Editing a Nanobody Against a Pseudomonas LysR Regulator

The target is a LysR family transcriptional regulator from Pseudomonas aeruginosa.

Target sequence: MKTLGFSDDFDLYISVALTGSFSETGRVFEMPASSVMRRINNLEEKLETRLINRSTKKLVLTETGALFLKHARKISENINQARNEIKEHTSSAVGINLANK

Starting nanobody, numbered sequentially along the chain: QVQLVESGGGSVQPGESLRLSCQASGRLFVLYEIAWYRQAPGKQRELVARIDIFGSTNYGDSAWGRFTISRDNTRNTVYLQMTSLNVEDTAVYYCNGKLFLGPPGREGESYWGRGTQVTVSS

In silico complex, binder last:
């Protein structure tokens, strides 16, 4: 299994939340669904709360799971912005001018 | 990986509207940032609109106030609603998908559609 970078557990959580599937997340991150589930279980243990309700046929976020997703999103966005700023600094080319409303 | 197919292009008169669709094949569409670019003859390809996996949008200067990007994850489709079209909007419009989440070394993987022609002429 290859490493998933600095925010592996957050990225795994975001993917499970958006796809609704341990199996689909495992396919993206090139790991077994059981490994994805185990990492999410470990995250829940560290946080001492359930993030995902597994008691139905459908994966549904708990109230704390929705809160955690909000923060995980911000962290992922900040990491991506930092990477983009480093790339722009090391490159003389400016490819796209993005206007943000 | 994902394959992207654009549709909805065509010929219209100035002031009319078009809606472009970018249909994705693949079950992982929800993990892709999707953008529309356009390229007019003799010009460089430019960003029109972008929508991330959380639904946040960014627009290029050419789209200001006239175009709206949206996504429907249940249909694996991103739309570009274009209104108040003028002759300067004539271009080939391309859909681009960039993998937002994935293993290290695969971030920034992107895929392009073949494009759809939009022609605005009186």

Every structure and outcome here is a computed prediction, with no experimental measurement behind it.

If V30R, L31N and P103L were made in the starting nanobody, would you expect a stronger or weaker binder?

Prediction: Weaker. The edits make two greasy CDR1 residues polar and remove a proline from CDR3. Neither design has a reliable pose, so contacts cannot explain the drop.

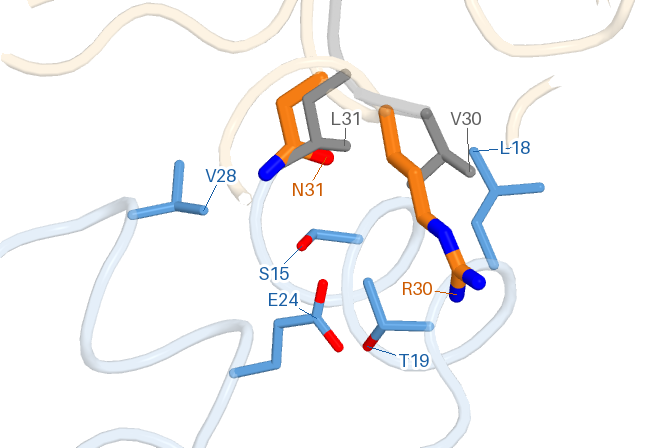
V30R and L31N near target Ser15, Leu18 and Val28, with old side chains gray, new ones orange and target residues blue. These views use one predicted model apiece and draw its polar contacts as dashes; the text follows the consensus of the predictions, so the two can differ.

Is R50V, in CDR2, predicted to strengthen or weaken binding?

Prediction: Neither; it stays about the same. The small, uncharged valine finds no consistent partner on the target, and the starting design remains the current lead.

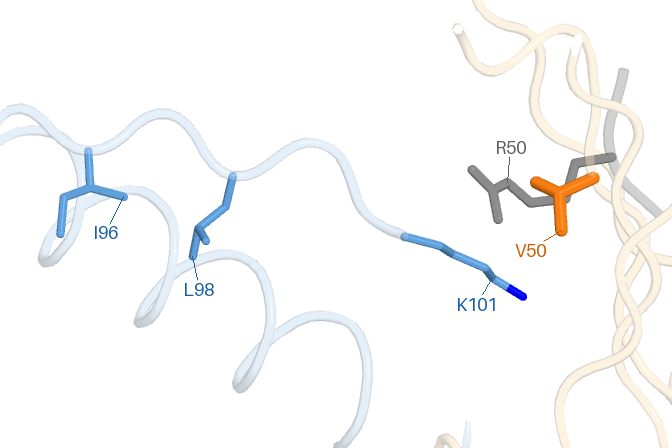
R50V with target Ile96, Leu98 and Lys101.

Is it true that F54Y, N58Y and L101D would leave binding unaffected?

Prediction: No, binding would drop. CDR2 gains two tyrosines and CDR3 trades leucine for an acid, but the placement is too uncertain to say which matters.

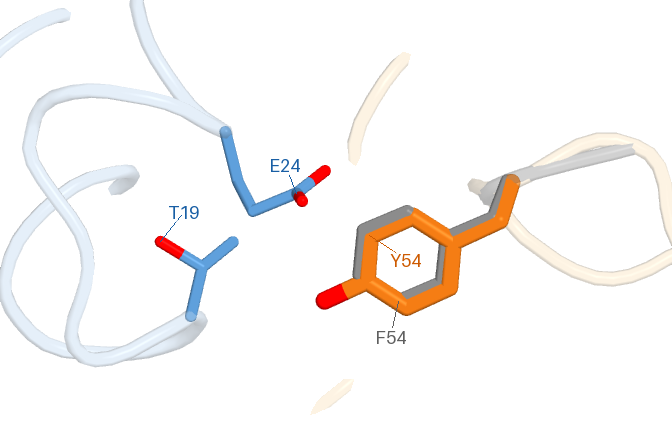
F54Y near target Thr19 and Glu24, with the old binder laid onto the new pose.

What do F54Y, T57S and Y59W, all in CDR2, mean for binding?

Prediction: Essentially unaltered binding. Tyr54 rests against target Ile14, Arg73 and Glu77, while Ser57 and Trp59 make no lasting contact. The edits are not kept.

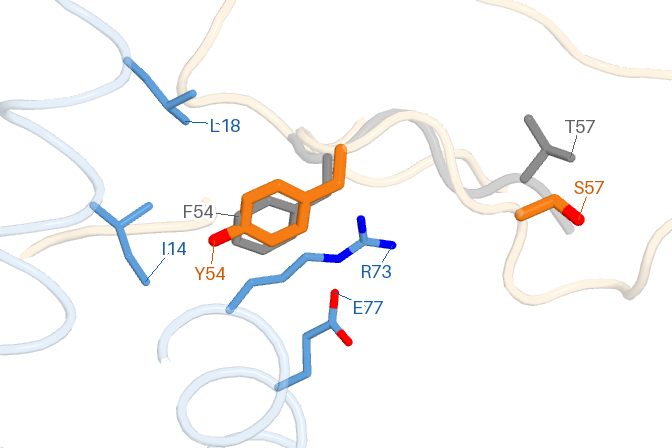
F54Y and T57S with target Ile14, Leu18, Arg73 and Glu77.

Which should bind more tightly, the current lead or a variant with R27H and P104A?

Prediction: Neither; they look equivalent. CDR1 gives up a positive charge and CDR3 a rigid proline, yet the pose remains unsettled and the current lead stays.

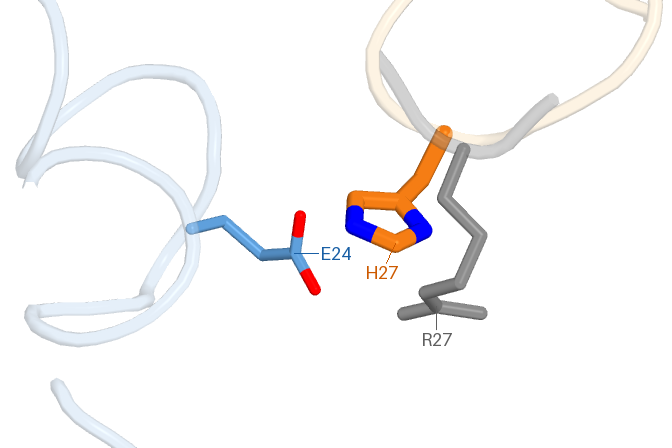
R27H near target Glu24, with the old binder laid onto the new pose.

Does a variant with L31Q, L101R and G102L lose or gain affinity?

Prediction: It loses affinity. There is again no trustworthy pose to read. Every weaker variant so far makes Leu31 or Leu101 polar, which hints that these hydrophobic side chains matter.

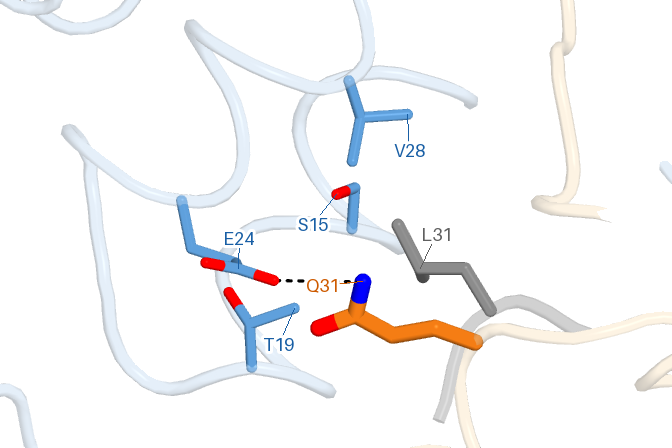
L31Q with target Ser15, Thr19, Glu24 and Val28.

If P103L's position took valine instead, as the lone edit P103V, would you expect a stronger or weaker binder?

Prediction: Stronger. The nanobody now has a credible pose, with Val103 in CDR3 against target Val28 and Phe29. A compact, branched side chain plausibly suits this hydrophobic patch, and replacing proline also frees the backbone. This becomes the current lead.

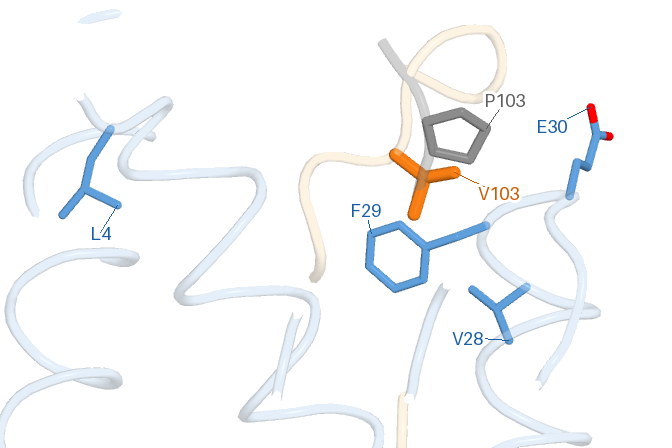
P103V with target Leu4, Val28, Phe29 and Glu30.

Are F100Y and G102R, both in CDR3, predicted to strengthen or weaken binding?

Prediction: They strengthen it. Gly102 offered only a backbone hydrogen bond to target Asp11. Arg102 keeps that bond, adds a salt bridge to the same aspartate, and lies against it and Ile79. Tyr100 only grazes target Ser76, Glu77 and Asn80, as the phenylalanine did. Arginine is the likelier contributor, though the edits are not separated, and both carry forward.

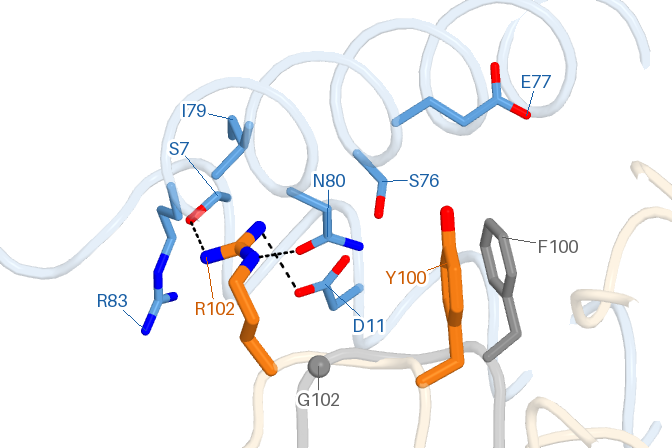
F100Y and G102R with target Asp11, Ser76, Glu77, Ile79 and Asn80.

Is it true that F54Y, R102Y and R106K would leave binding unaffected?

Prediction: No, binding would drop. Tyr102 leans on target Arg83 and gives up arginine's hold on Asp11 and Ile79, the probable cost. Tyr54 keeps phenylalanine's partners, and Lys106 preserves the hydrogen bond to the target's Val28 backbone. New contacts from Lys106 to target Glu30 and from Tyr100 to Glu77 do not compensate.

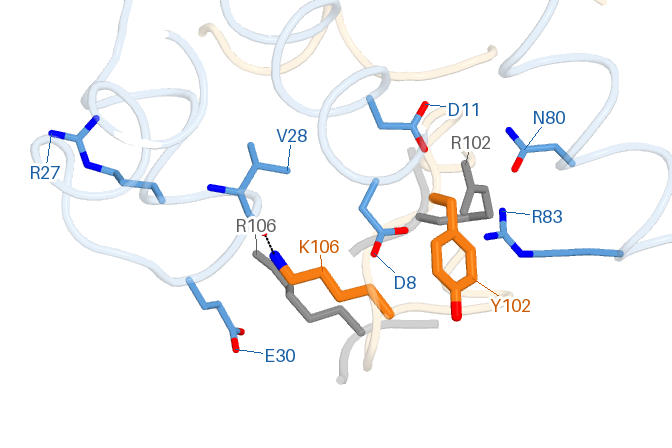
R102Y and R106K with target Asp11, Val28, Glu30 and Arg83.

What is the binding consequence of R102K with V103P?

Prediction: Reduced binding. Lys102 keeps the positive charge but holds no target residue steadily, perhaps because it lacks arginine's broad hydrogen-bonding tip. Pro103 still touches target Val28 and Phe29. Tyr100 gains a hydrogen bond to target Asn80, while Arg106 loses its bond to Val28. Either edit could be responsible.

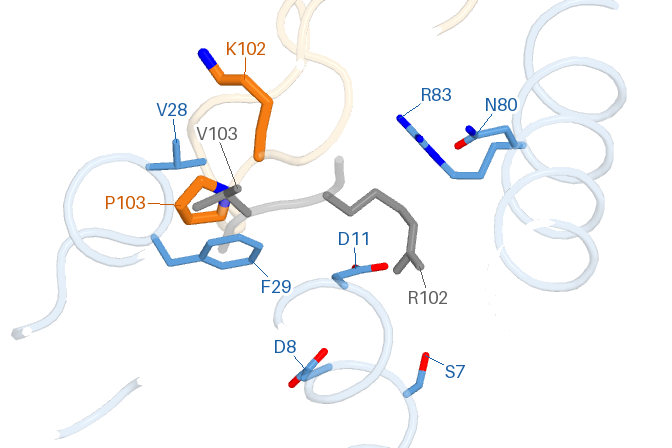
R102K and V103P with target Asp11, Val28 and Phe29.

Which should bind more tightly, the current lead or a variant with L101Y and R106Y?

Prediction: The current lead. Its Leu101 nestles among target Asp11, Ile14 and Ser15, and its Arg106 bonds to the Val28 backbone. The variant docks differently, with both tyrosines on target Leu18 and Tyr106 also on Leu69. The rings may not fit the original arrangement.

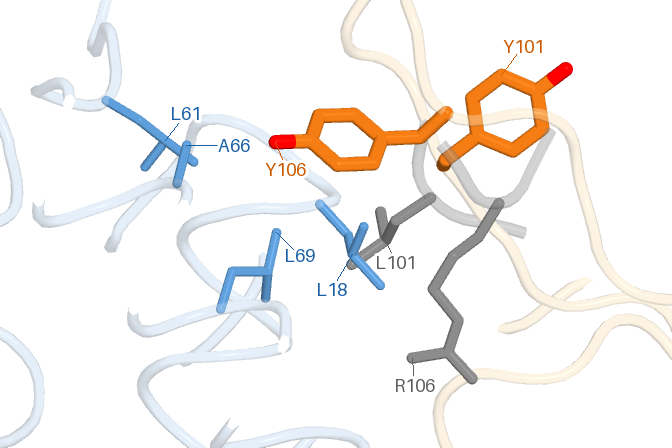
L101Y and R106Y near target Leu18 and Leu69, with the old binder laid onto the new pose.

Does a variant with R50Y and N58M lose or gain affinity?

Prediction: It loses affinity. Neither CDR2 position engages the target consistently, before or after, so the contacts leave this result unexplained.

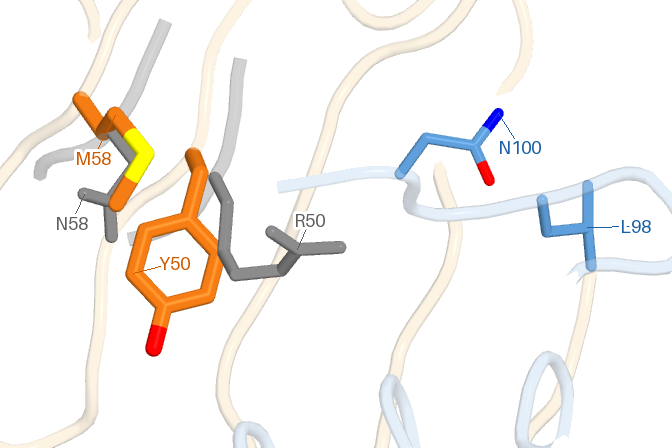
R50Y and N58M with target Leu98 and Asn100.

If V103Y and R106K were made, would you expect a stronger or weaker binder?

Prediction: Weaker. Tyr103 touches target Phe29 and hydrogen bonds to its backbone, but leaves Val28. Lys106 also leaves Val28, forming a salt bridge with target Glu30. The new polar contacts apparently do not repay those losses.

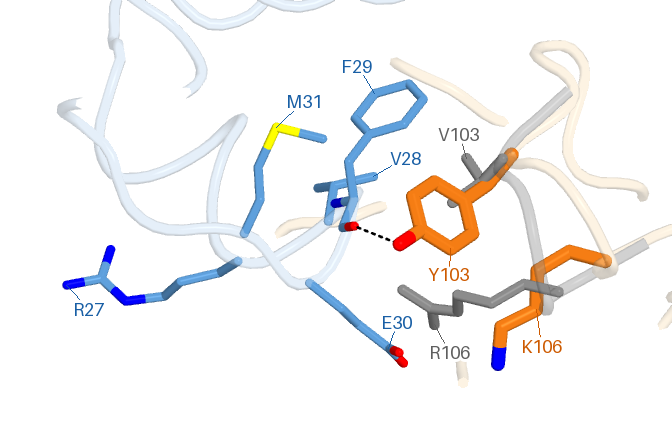
V103Y and R106K with target Val28, Phe29 and Glu30.

Is V103Y alone predicted to strengthen or weaken binding?

Prediction: It weakens it, even without the lysine. Tyr103 reaches target Phe29 but not Val28, and neighboring Arg102 loses its backbone hydrogen bond to Asp11. The large ring probably nudges the loop out of place.

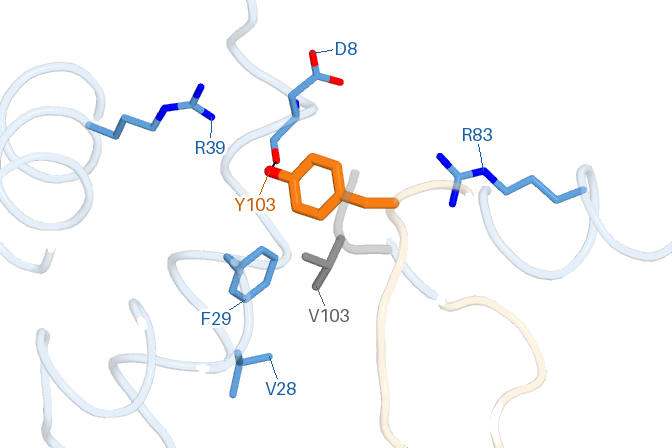
V103Y with target Val28 and Phe29.

Is it true that V103P alone would leave binding unaffected?

Prediction: No, binding would drop. Proline touches the same target pair as valine, Val28 and Phe29, but Arg102 again loses its backbone bond to Asp11. Position 103 seems to set the shape of the loop as well as cover the patch.

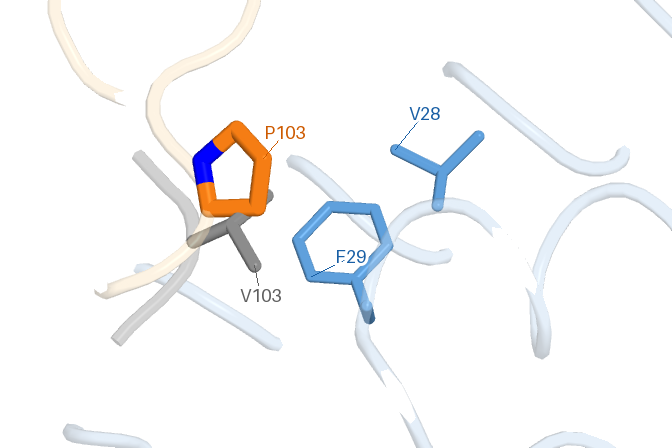
V103P with target Val28 and Phe29.

What do L28N and K98F mean for binding?

Prediction: Enhanced binding. In CDR1, Leu28 lay against target Glu24 and Val28, whereas Asn28 lies against Val28 only. In CDR3, neither Lys98 nor Phe98 has a steady partner. A polar amide may be more comfortable beside the glutamate, but the contacts do not really explain the gain. Both edits join the current lead.

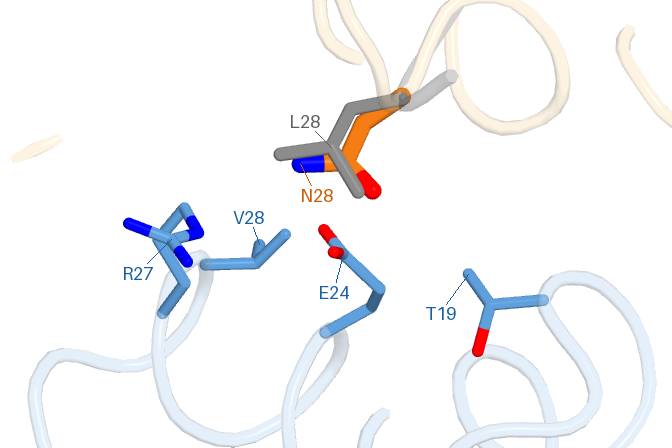
L28N with target Thr19, Glu24, Arg27 and Val28.

Which should bind more tightly, the current lead or a variant with D52N, R106K and S110D?

Prediction: The variant. Asp52 in CDR2 sat close to target Glu77, one negative charge facing another. Asn52 is similar in size but neutral, and hydrogen bonds to that glutamate, as Ser56 now does too. Phe98 gains contact with target Arg83. Lys106 keeps the Val28 backbone bond and touches Glu30, while position 110 stays uninvolved. Relieving the repulsion is an attractive explanation, though no edit is isolated, and all three carry forward.

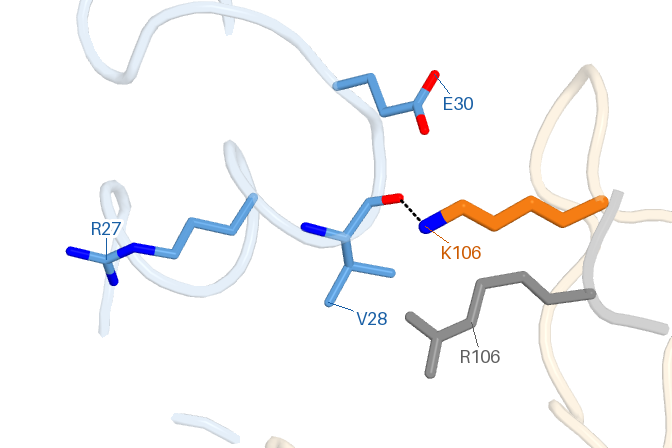
R106K with target Arg27, Val28 and Glu30.

Does a variant with F54E and R102Q lose or gain affinity?

Prediction: It loses a great deal. Glu54 forms a salt bridge with target Arg73, but abandons Ile14 and brings a negative charge close to Glu77. Asn52 and Ser56 lose their hydrogen bonds to this region. Gln102 retains the backbone bond and packing, and adds hydrogen bonds to target Asn80 and Arg83, but cannot form the Asp11 salt bridge. Both edits worsen the charge match with a target acid, so both may contribute.

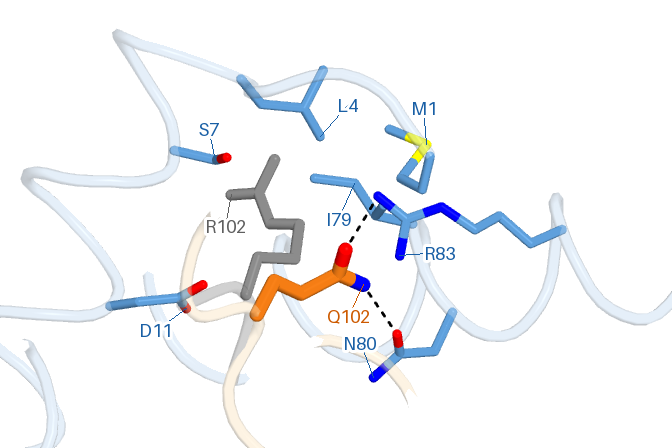
R102Q with target Asp11, Ile79, Asn80 and Arg83.

If L31F and V103I were made, would you expect a stronger or weaker binder?

Prediction: Weaker. Both residues stay hydrophobic but grow. Phe31 keeps target Ser15, Thr19 and Val28 while losing Leu18, and Ile103 keeps Phe29 while losing Val28. Binder Val30 and Ile53 also come off Leu18, and Asn28 off Val28, suggesting that extra bulk props the surfaces apart.

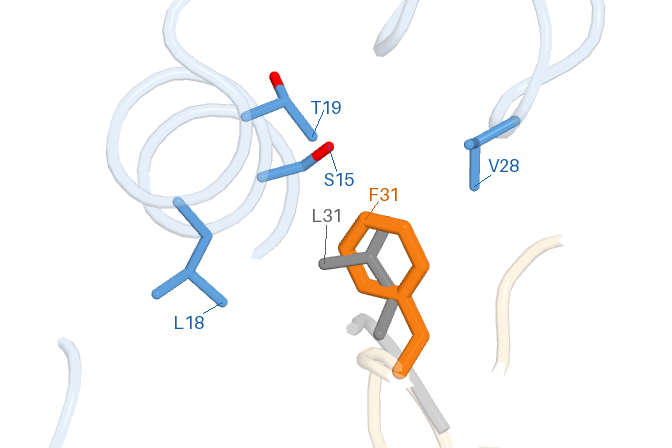
L31F with target Ser15, Leu18, Thr19 and Val28.

The best design overall carries L28N, D52N, K98F, F100Y, G102R, P103V, R106K and S110D. It is predicted to bind far better than the start, with a confidently modelled interface.

Final sequence: QVQLVESGGGSVQPGESLRLSCQASGRNFVLYEIAWYRQAPGKQRELVARINIFGSTNYGDSAWGRFTISRDNTRNTVYLQMTSLNVEDTAVYYCNGFLYLRVPGKEGEDYWGRGTQVTVSS

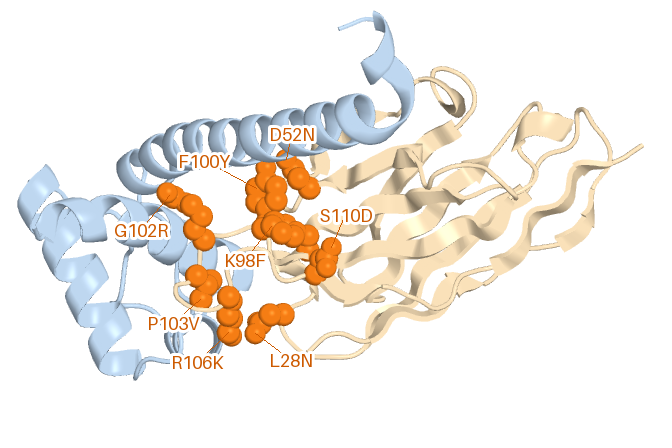
The whole final complex, with the target pale blue, the binder pale orange and side chains that differ from the start as orange spheres.

So what does this target want? The predictions favor modestly sized hydrophobic side chains on its helical surface: Val103 on target Val28 and Phe29, Leu101 by Ile14 and Ser15, and Val30, Leu31 and Ile53 around Leu18. They favor arginine at 102 to hold target Asp11, and an aromatic ring at 54 across Ile14, Arg73 and Glu77, with neutral Asn52 and Ser56 hydrogen bonding to that glutamate. Tyr100 sits on target Asn80, and lysine or arginine at 106 can reach the Val28 backbone. In the final model, binder Arg27, Glu33 and Arg50 add salt bridges to target Glu24, Arg83 and Glu88, respectively.

The predictions disfavor proline or tyrosine at 103. From edits made in combination, they also argue against acids near target Glu77, replacing Arg102, and making Leu31 or Leu101 polar or bulkier.